Q: The target is FliT, a flagellar protein from Alphaproteobacteria, or possibly one domain of it. Its sequence is: MSKEFKLKLEELENLSIRISDNISLGNYNDILQLDLLRQNIIKSINPEHAINFKNDLTKIYEKNLNHVNAINENLSNLKKESRHSLECFAAYKKK

The starting nanobody is: EVQLVESGGGVVQPGGSLRLSCVASRINVDFLAMAWYRQTPGNQRDWLATITSSGRLDYADSVKGRFTVSRDNAKNTVYLQMNSLRPEDTALYYCRDHLLDYWGQGTLVTVSS

Predicted complex (target, then binder):
Amino acid sequence: MSKEFKLKLEELENLSIRISDNISLGNYNDILQLDLLRQNIIKSINPEHAINFKNDLTKIYEKNLNHVNAINENLSNLKKESRHSLECFAAYKKK
Amino acid sequence: EVQLVESGGGVVQPGGSLRLSCVASRINVDFLAMAWYRQTPGNQRDWLATITSSGRLDYADSVKGRFTVSRDNAKNTVYLQMNSLRPEDTALYYCRDHLLDYWGQGTLVTVSS
Repeated sequence: MSKEFKLKLEELENLSIRISDNISLGNYNDILQLDLLRQNIIKSINPEHAINFKNDLTKIYEKNLNHVNAINENLSNLKKESRHSLECFAAYKKK
Repeated sequence: EVQLVESGGGVVQPGGSLRLSCVASRINVDFLAMAWYRQTPGNQRDWLATITSSGRLDYADSVKGRFTVSRDNAKNTVYLQMNSLRPEDTALYYCRDHLLDYWGQGTLVTVSS
């Protein structure tokens, strides 16, 4: 295994850790740079070796998507609670 | 786009020291695996040293113990400290990002009496 390929494997693992850290801290601007680096490393790897790393990167992508979905659900619930309060107030006022 | 700009080259006597700088733009250097190379006329570029995004250091045997790579994230800069310079260290020195495969234009180091 070439020195450059071993370096790319190491950097993919480092990127996974940094993406997870930036999601936890809410630093979404840096995630775009980190994801671009990840995509470029994958494109530069010999296709014969890429299949195992595609699975790992798919897992990271799915975790990120689950986090975004959870945030969207929380926002949707806050909107429902606010609408219900306004509807109750409007109904009371008609009396 | 990412750009790398080397500086700090010059003329120095044998046994002297010189520090090269590589300033990156549009990306944080601590996300990159940065390396130093050098080239003499008619030859391919020779790898000298690498600093990984995690800070791990690796050196070619020809420069181990004499050259040191470091990184300053606040200045978005990677350095090559060259000590105990020899005439055979005379070359055009490049920094490279291994992840995006960007190269600087190089800075010339001349070691002569």

Where do they meet?

A: On a helical surface of FliT, where hydrophobic Leu7, Leu34, Leu37 and Ile41 lie among charged residues such as Glu4, Glu10, Glu11 and Arg18. Every structure and binding effect here is computed, not measured. Numbering runs sequentially along each chain, without an antibody scheme.

Q: The first design puts tyrosine in place of Ile27 and leucine in place of Phe31 in CDR1, and threonine in place of Ser53 in CDR2. What happens?

A: Ile27 touches FliT's Leu37, Phe31 covers the patch around it, and Ser53 hydrogen-bonds to FliT's Glu11, Asn14 and Arg18. The swaps are expected to hurt badly. No reliable pose emerges, so the cause is unclear.

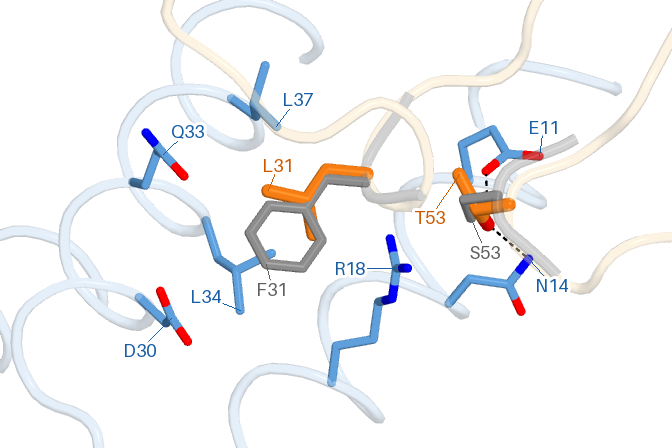
Leucine in place of Phe31 and threonine in place of Ser53, old side chains gray and new orange, with FliT residues including Glu11 and Leu37 in blue. Here and below, any dashes link polar atoms that lie close in one sampled model; a bond that most other predictions lack is treated as absent in the text.

Q: What about glutamate in place of Asn28, tyrosine in place of Phe31 and asparagine in place of Asp58?

A: Asn28 grazes the patch Phe31 covers, and Asp58 in CDR2 pairs with FliT's Lys3. This is also expected to hurt greatly, again without a dependable pose to explain it.

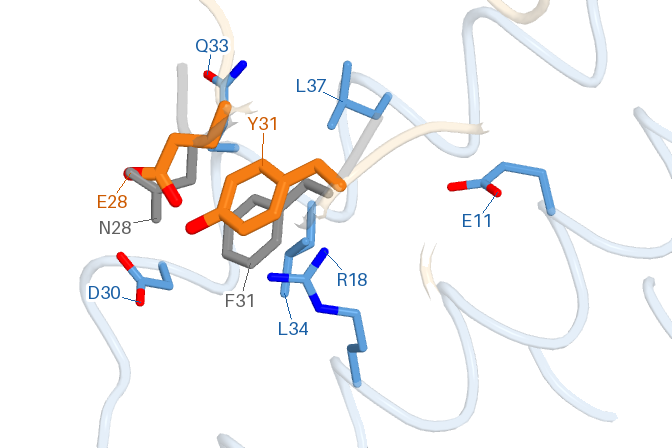
Tyrosine in place of Phe31 and glutamate in place of Asn28, near FliT's Asp30 and Gln33.

Q: And asparagine in place of Ser53 alone?

A: Replacing this hydrogen-bonding serine is expected to hurt. The new pose is uncertain, but its polar niche may only fit a small side chain.

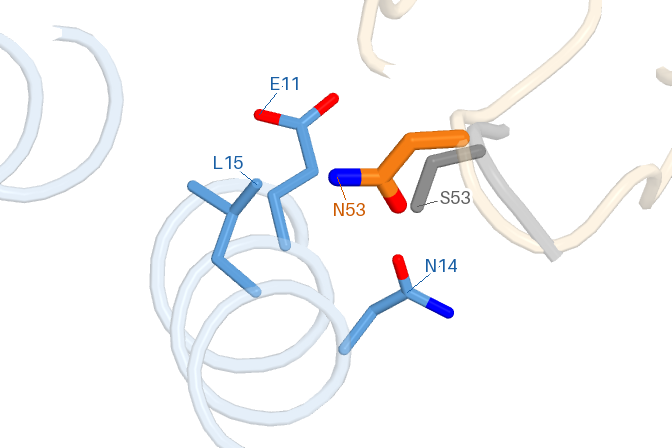
Asparagine in place of Ser53, near FliT's Glu11, Asn14 and Leu15.

Q: How about glutamate in place of the nanobody's Asp30, with tryptophan in place of Phe31?

A: The aspartate forms a salt bridge with FliT's Arg18, while Phe31 rests on FliT's Arg18, Asp30, Gln33, Leu34 and Leu37. The pair is expected to help, and this becomes the current lead. Glutamate keeps the bridge and also lies against Arg18, while tryptophan covers the same patch. Both larger side chains may bury more surface.

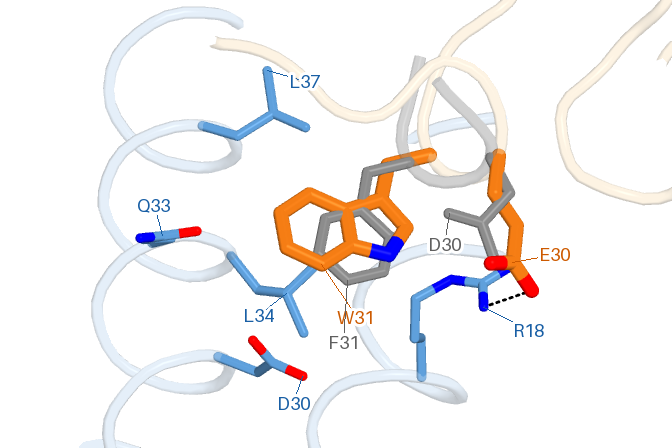
Tryptophan in place of Phe31 and glutamate in place of Asp30, near FliT's Arg18, Leu34 and Leu37.

Q: From there, what of arginine in place of Thr52, leucine in place of His98 and valine in place of Leu99?

A: Thr52 in CDR2 hardly reaches FliT. In CDR3, His98 hydrogen-bonds to FliT's Glu4, and Leu99 contacts its Lys8, Glu11 and Ile41. The set is expected to hurt. Arg52 pairs with FliT's Glu10, but the nanobody's Arg56 loses that partner. The hydrogen bond and a salt bridge to Glu4 also vanish, and valine misses Lys8, so the losses probably outweigh the gain.

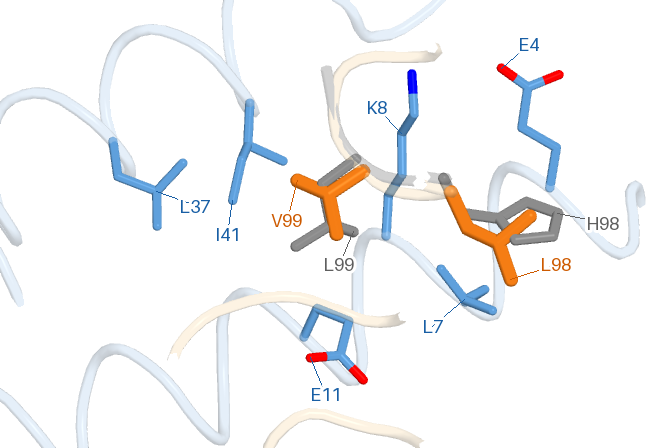
Valine in place of Leu99 and leucine in place of His98, near FliT's Glu4, Leu7 and Ile41.

Q: What does asparagine in place of Ser54 do?

A: This CDR2 serine skims FliT's Glu10 and Asn14. The swap is expected to make little difference and is not kept. Asparagine settles against Asn14, apparently adding little.

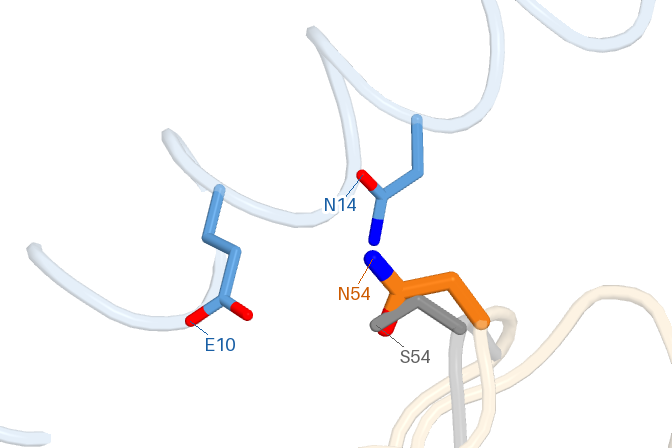
Asparagine in place of Ser54, near FliT's Glu10 and Asn14.

Q: And arginine in place of Glu30, methionine in place of Leu99 and isoleucine in place of Leu100?

A: Glu30 pairs with FliT's Arg18, both CDR3 leucines touch its Ile41, and Leu100 also meets its Leu37 and Asn40. These swaps are expected to hurt. Methionine adds contacts, but isoleucine loses Leu37, and arginine trades a salt bridge for a like charge near Arg18, a plausible cost.

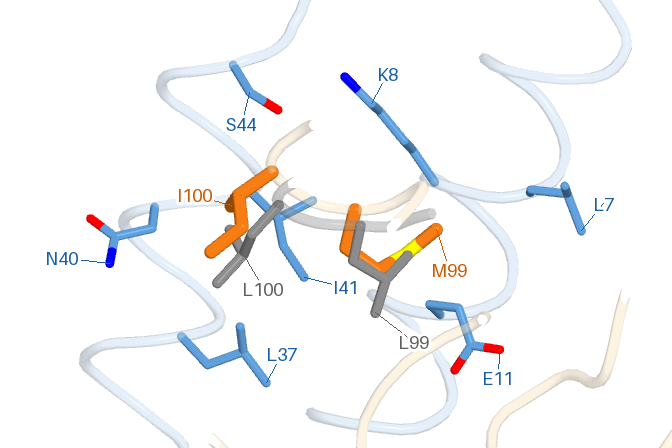
Methionine in place of Leu99 and isoleucine in place of Leu100, near FliT's Leu7, Asn40 and Ile41.

Q: What about leucine in place of Trp31 and serine in place of Arg56?

A: Trp31 spans the patch around FliT's Leu34, and Arg56 in CDR2 bridges to its Glu10. Replacing both is expected to hurt severely. No trustworthy pose results, though shrinking the ring and removing the charge could each contribute.

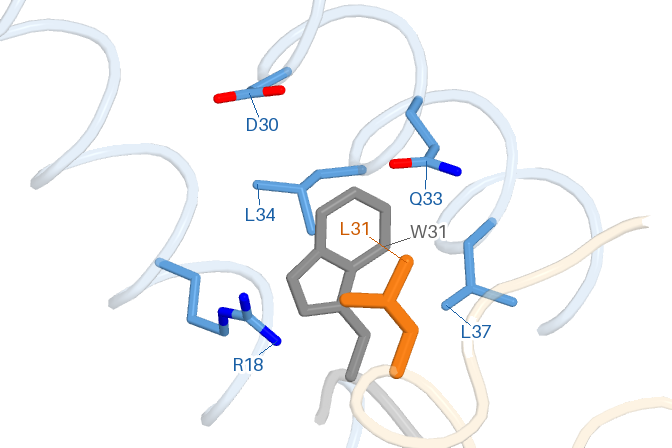
Leucine in place of Trp31, near FliT's Arg18, Leu34 and Leu37.

Q: How about isoleucine in place of Leu32, asparagine in place of Ser54 and methionine in place of Leu99?

A: Leu32 in CDR1 touches FliT's Leu37, Ser54 skims its Asn14, and Leu99 meets its Lys8, Glu11 and Ile41. The combination is expected to help, and all three enter the current lead. Met99 adds FliT's Leu7 and a backbone hydrogen bond with its Ser44, while the nanobody's Ala33 gains one with Glu11. Asparagine alone changed little, so the other swaps may matter more.

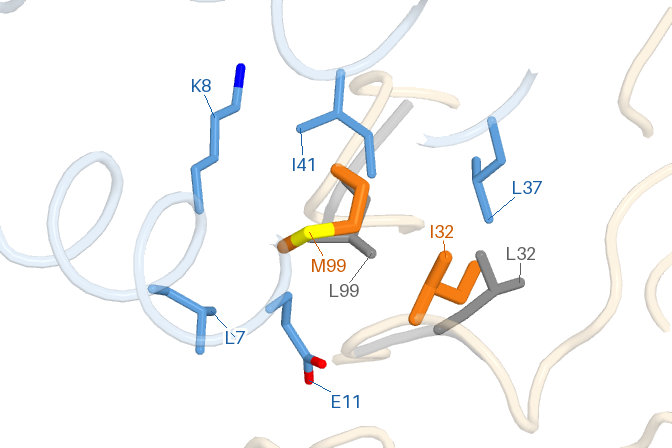
Methionine in place of Leu99 and isoleucine in place of Leu32, near FliT's Leu7, Leu37 and Ile41.

Q: What happens with phenylalanine back in place of Trp31?

A: Tryptophan stretches from FliT's Arg18 to its Leu37. Going back is expected to hurt. Phenylalanine holds only Arg18 and Leu34 of that patch, suggesting that the broader ring matters.

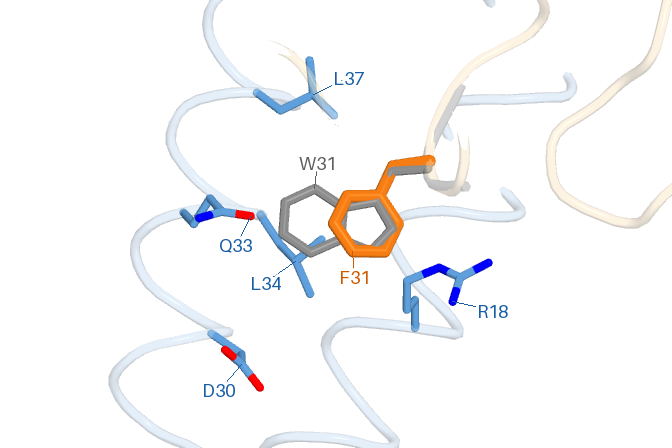
Phenylalanine in place of Trp31, near FliT's Arg18, Gln33 and Leu34.

Q: And isoleucine in place of Met99?

A: Methionine lies among FliT's Leu7, Lys8, Glu11 and Ile41. This swap is expected to help and joins the current lead. Isoleucine keeps those neighbours but loses the bond to FliT's Ser44. The contacts don't readily explain the gain, though a stiffer, branched chain may fill the space at less cost in flexibility.

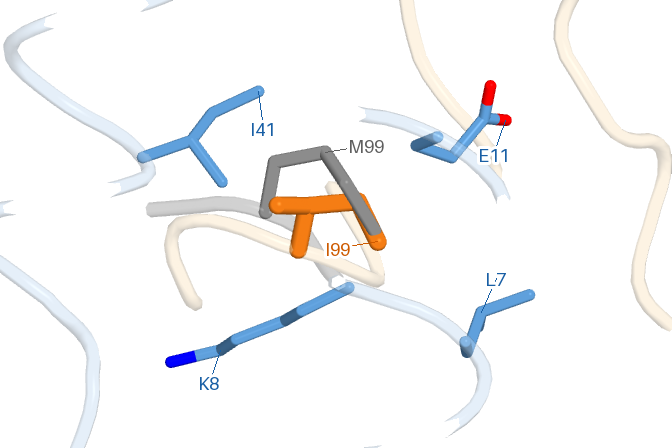
Isoleucine in place of Met99, near FliT's Leu7, Lys8, Glu11 and Ile41.

Q: What of phenylalanine in place of Trp31, leucine in place of Ile32 and threonine in place of Ala33?

A: Trp31 covers its usual patch, Ile32 now makes only glancing contact, and Ala33 sits against FliT's Leu7 and Glu11. This CDR1 set is expected to hurt substantially. The ring loses FliT's Leu37, although Leu32 reaches it, and threonine bonds to Glu11 without the former backbone link. The salt bridge to FliT's Glu4 also goes, perhaps because the nanobody shifts.

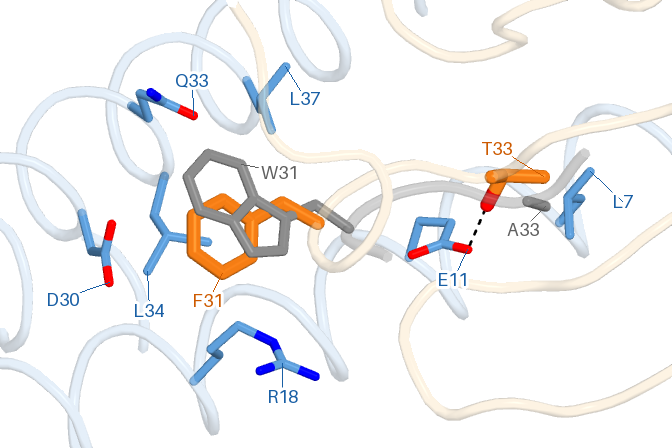
Phenylalanine in place of Trp31 and threonine in place of Ala33, near FliT's Leu7, Glu11 and Leu34.

Q: What about glutamine in place of Trp31?

A: The ring covers FliT's Leu34, Leu37 and their polar neighbours. Its removal is expected to hurt. Glutamine touches only Leu34, and is probably too narrow and polar for this surface.

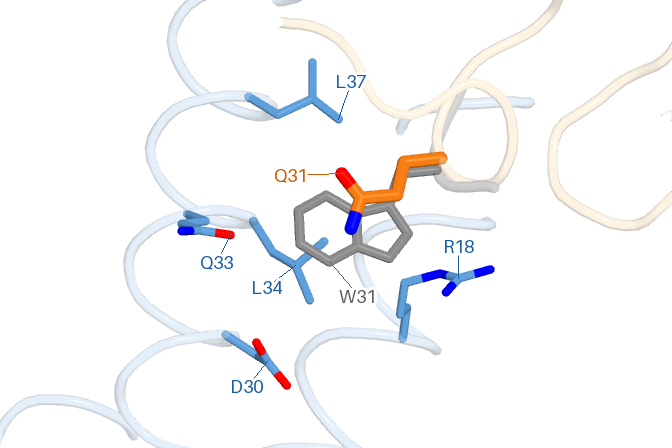
Glutamine in place of Trp31, near FliT's Leu34 and Leu37.

Q: And histidine in place of Leu100?

A: Leucine rests on FliT's Asn40 and Ile41. Histidine is expected to hurt a great deal. It finds no stable contact, and the adjacent Ile99 loses FliT's Leu7 and Lys8, suggesting that the polar ring unsettles CDR3.

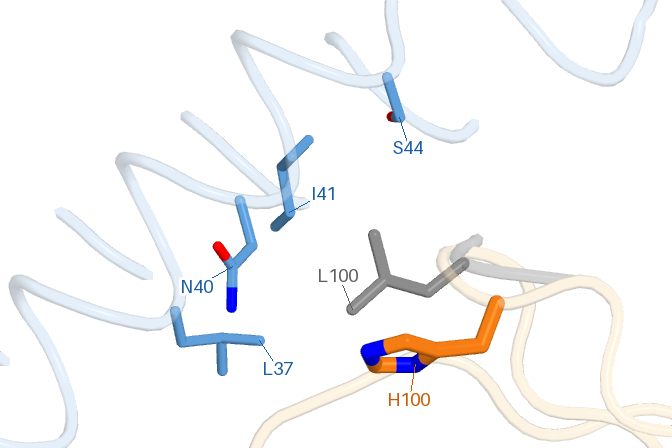
Histidine in place of Leu100, near FliT's Asn40 and Ile41.

Q: How about proline in place of Glu30, glutamine in place of Asn54 and threonine in place of Ile99?

A: Glu30 pairs with FliT's Arg18, Asn54 touches its Asn14, and Ile99 sits between its Leu7 and Ile41. Together the swaps are expected to hurt heavily. Glutamine keeps Asn14, but proline loses the salt bridge and threonine retains only Ile41. Either loss could be responsible.

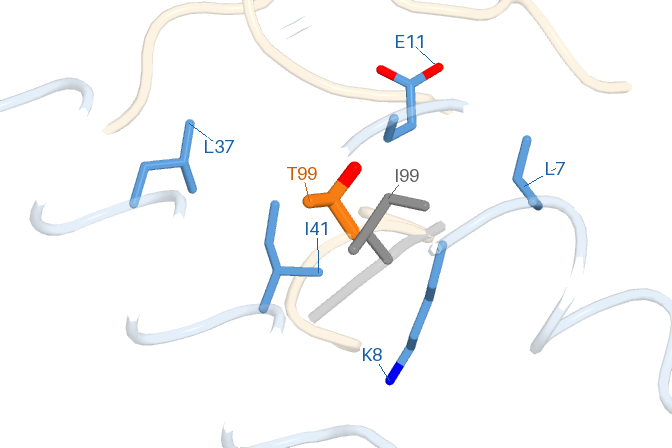
Threonine in place of Ile99, near FliT's Leu7, Glu11 and Ile41.

Q: What of serine in place of Asn54, glycine in place of Arg56 and alanine in place of Leu100?

A: These residues meet FliT at Asn14, Glu10 and the Asn40–Ile41 pair, respectively. Trimming them is expected to hurt badly. Serine only brushes the target and the others lose their hold, presumably because they are too short.

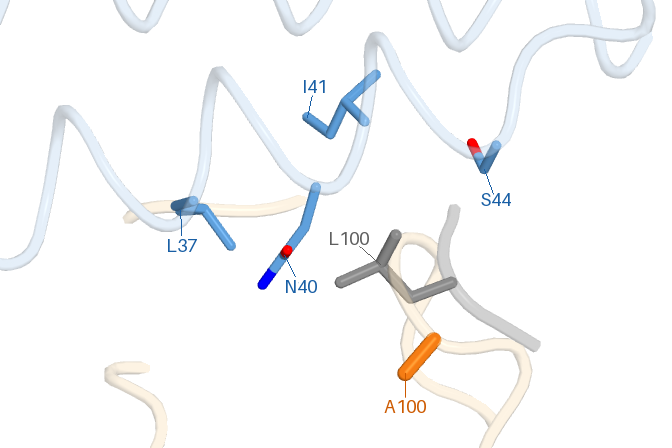
Alanine in place of Leu100, near FliT's Asn40 and Ile41.

Q: And tyrosine in place of Leu100?

A: Giving up leucine's fit against FliT's Asn40 and Ile41 is again expected to hurt greatly. Tyrosine hydrogen-bonds to Asn40 and reaches FliT's Leu37, but leaves Ile41, while Ile99 loses FliT's Leu7 and Lys8. As with histidine, a ring seems to displace its neighbour.

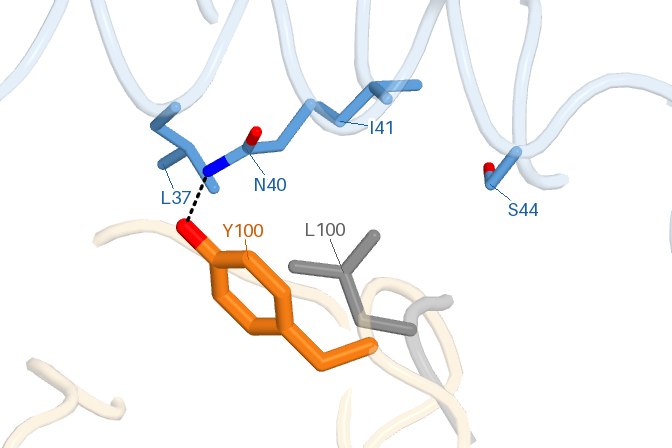
Tyrosine in place of Leu100, near FliT's Leu37, Asn40 and Ile41.

Q: What about phenylalanine in place of Trp31, arginine in place of Thr52 and glycine in place of Arg56?

A: Trp31 covers the patch around FliT's Leu34, Thr52 scarcely makes contact, and Arg56 pairs with FliT's Glu10. This design is expected to hurt. Arg52 takes over the bridge, but phenylalanine misses FliT's Asp30 and Leu37. That swap was unfavorable alone and may explain this result too.

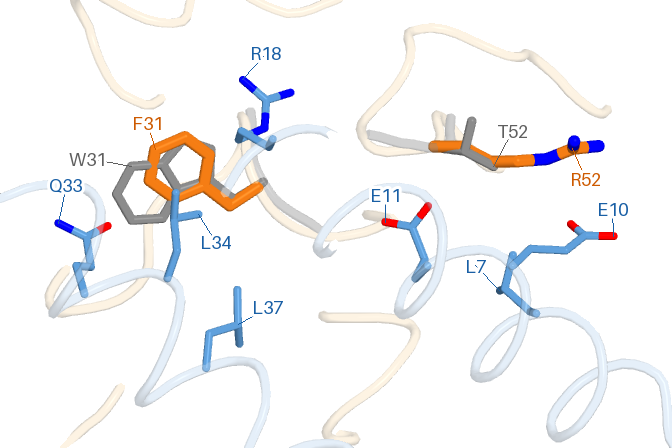
Phenylalanine in place of Trp31 and arginine in place of Thr52, near FliT's Glu10, Arg18 and Leu34.

Q: And serine in place of Arg56 with histidine in place of Arg96?

A: Arg56 bridges to FliT's Glu10, and Arg96 in CDR3 to its Glu4. The pair is expected to hurt severely. Neither replacement keeps a lasting contact, which suggests that these acidic residues favor long, positive partners.

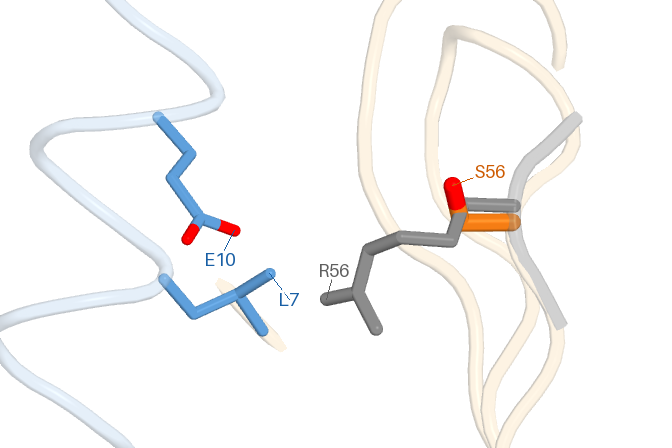
Serine in place of Arg56, near FliT's Leu7 and Glu10.

Q: Which design comes out best overall?

A: The one carrying Glu30, Trp31, Ile32, Asn54 and Ile99. Its interface is confidently modelled, and it is predicted to bind far better than the start. Its sequence is: EVQLVESGGGVVQPGGSLRLSCVASRINVEWIAMAWYRQTPGNQRDWLATITSNGRLDYADSVKGRFTVSRDNAKNTVYLQMNSLRPEDTALYYCRDHILDYWGQGTLVTVSS

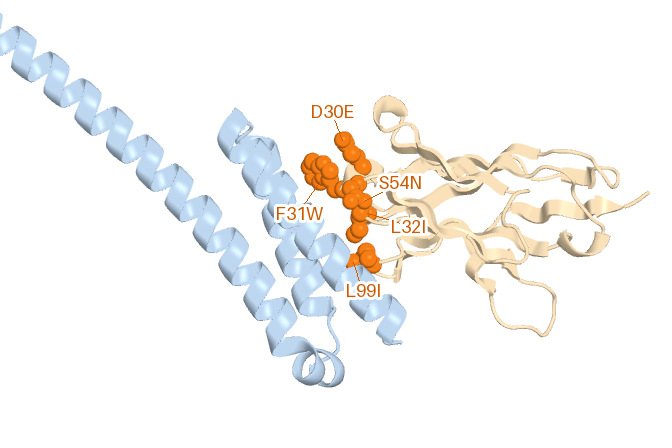
The whole final complex, with FliT pale blue, the nanobody pale orange and side chains that differ from the start as orange spheres.

Q: So what does this target want from a binder?

A: The predictions favor well-fitted hydrophobic side chains: tryptophan at nanobody position 31 over FliT's Leu34 and Leu37, isoleucine at 99 between its Leu7 and Ile41, and leucine at 100 against its Asn40 and Ile41. Single swaps support each, as well as a small serine at 53 bonding to FliT's Glu11 and Asn14.

Around these, they favor complementary charges, with the nanobody's Glu30, Arg56 and Arg96 facing FliT's Arg18, Glu10 and Glu4, respectively, though that evidence comes from combined swaps. They disfavor smaller side chains at 31, rings at 100, asparagine at 53, and combinations that shrink 99 or 100 or strip away those salt bridges.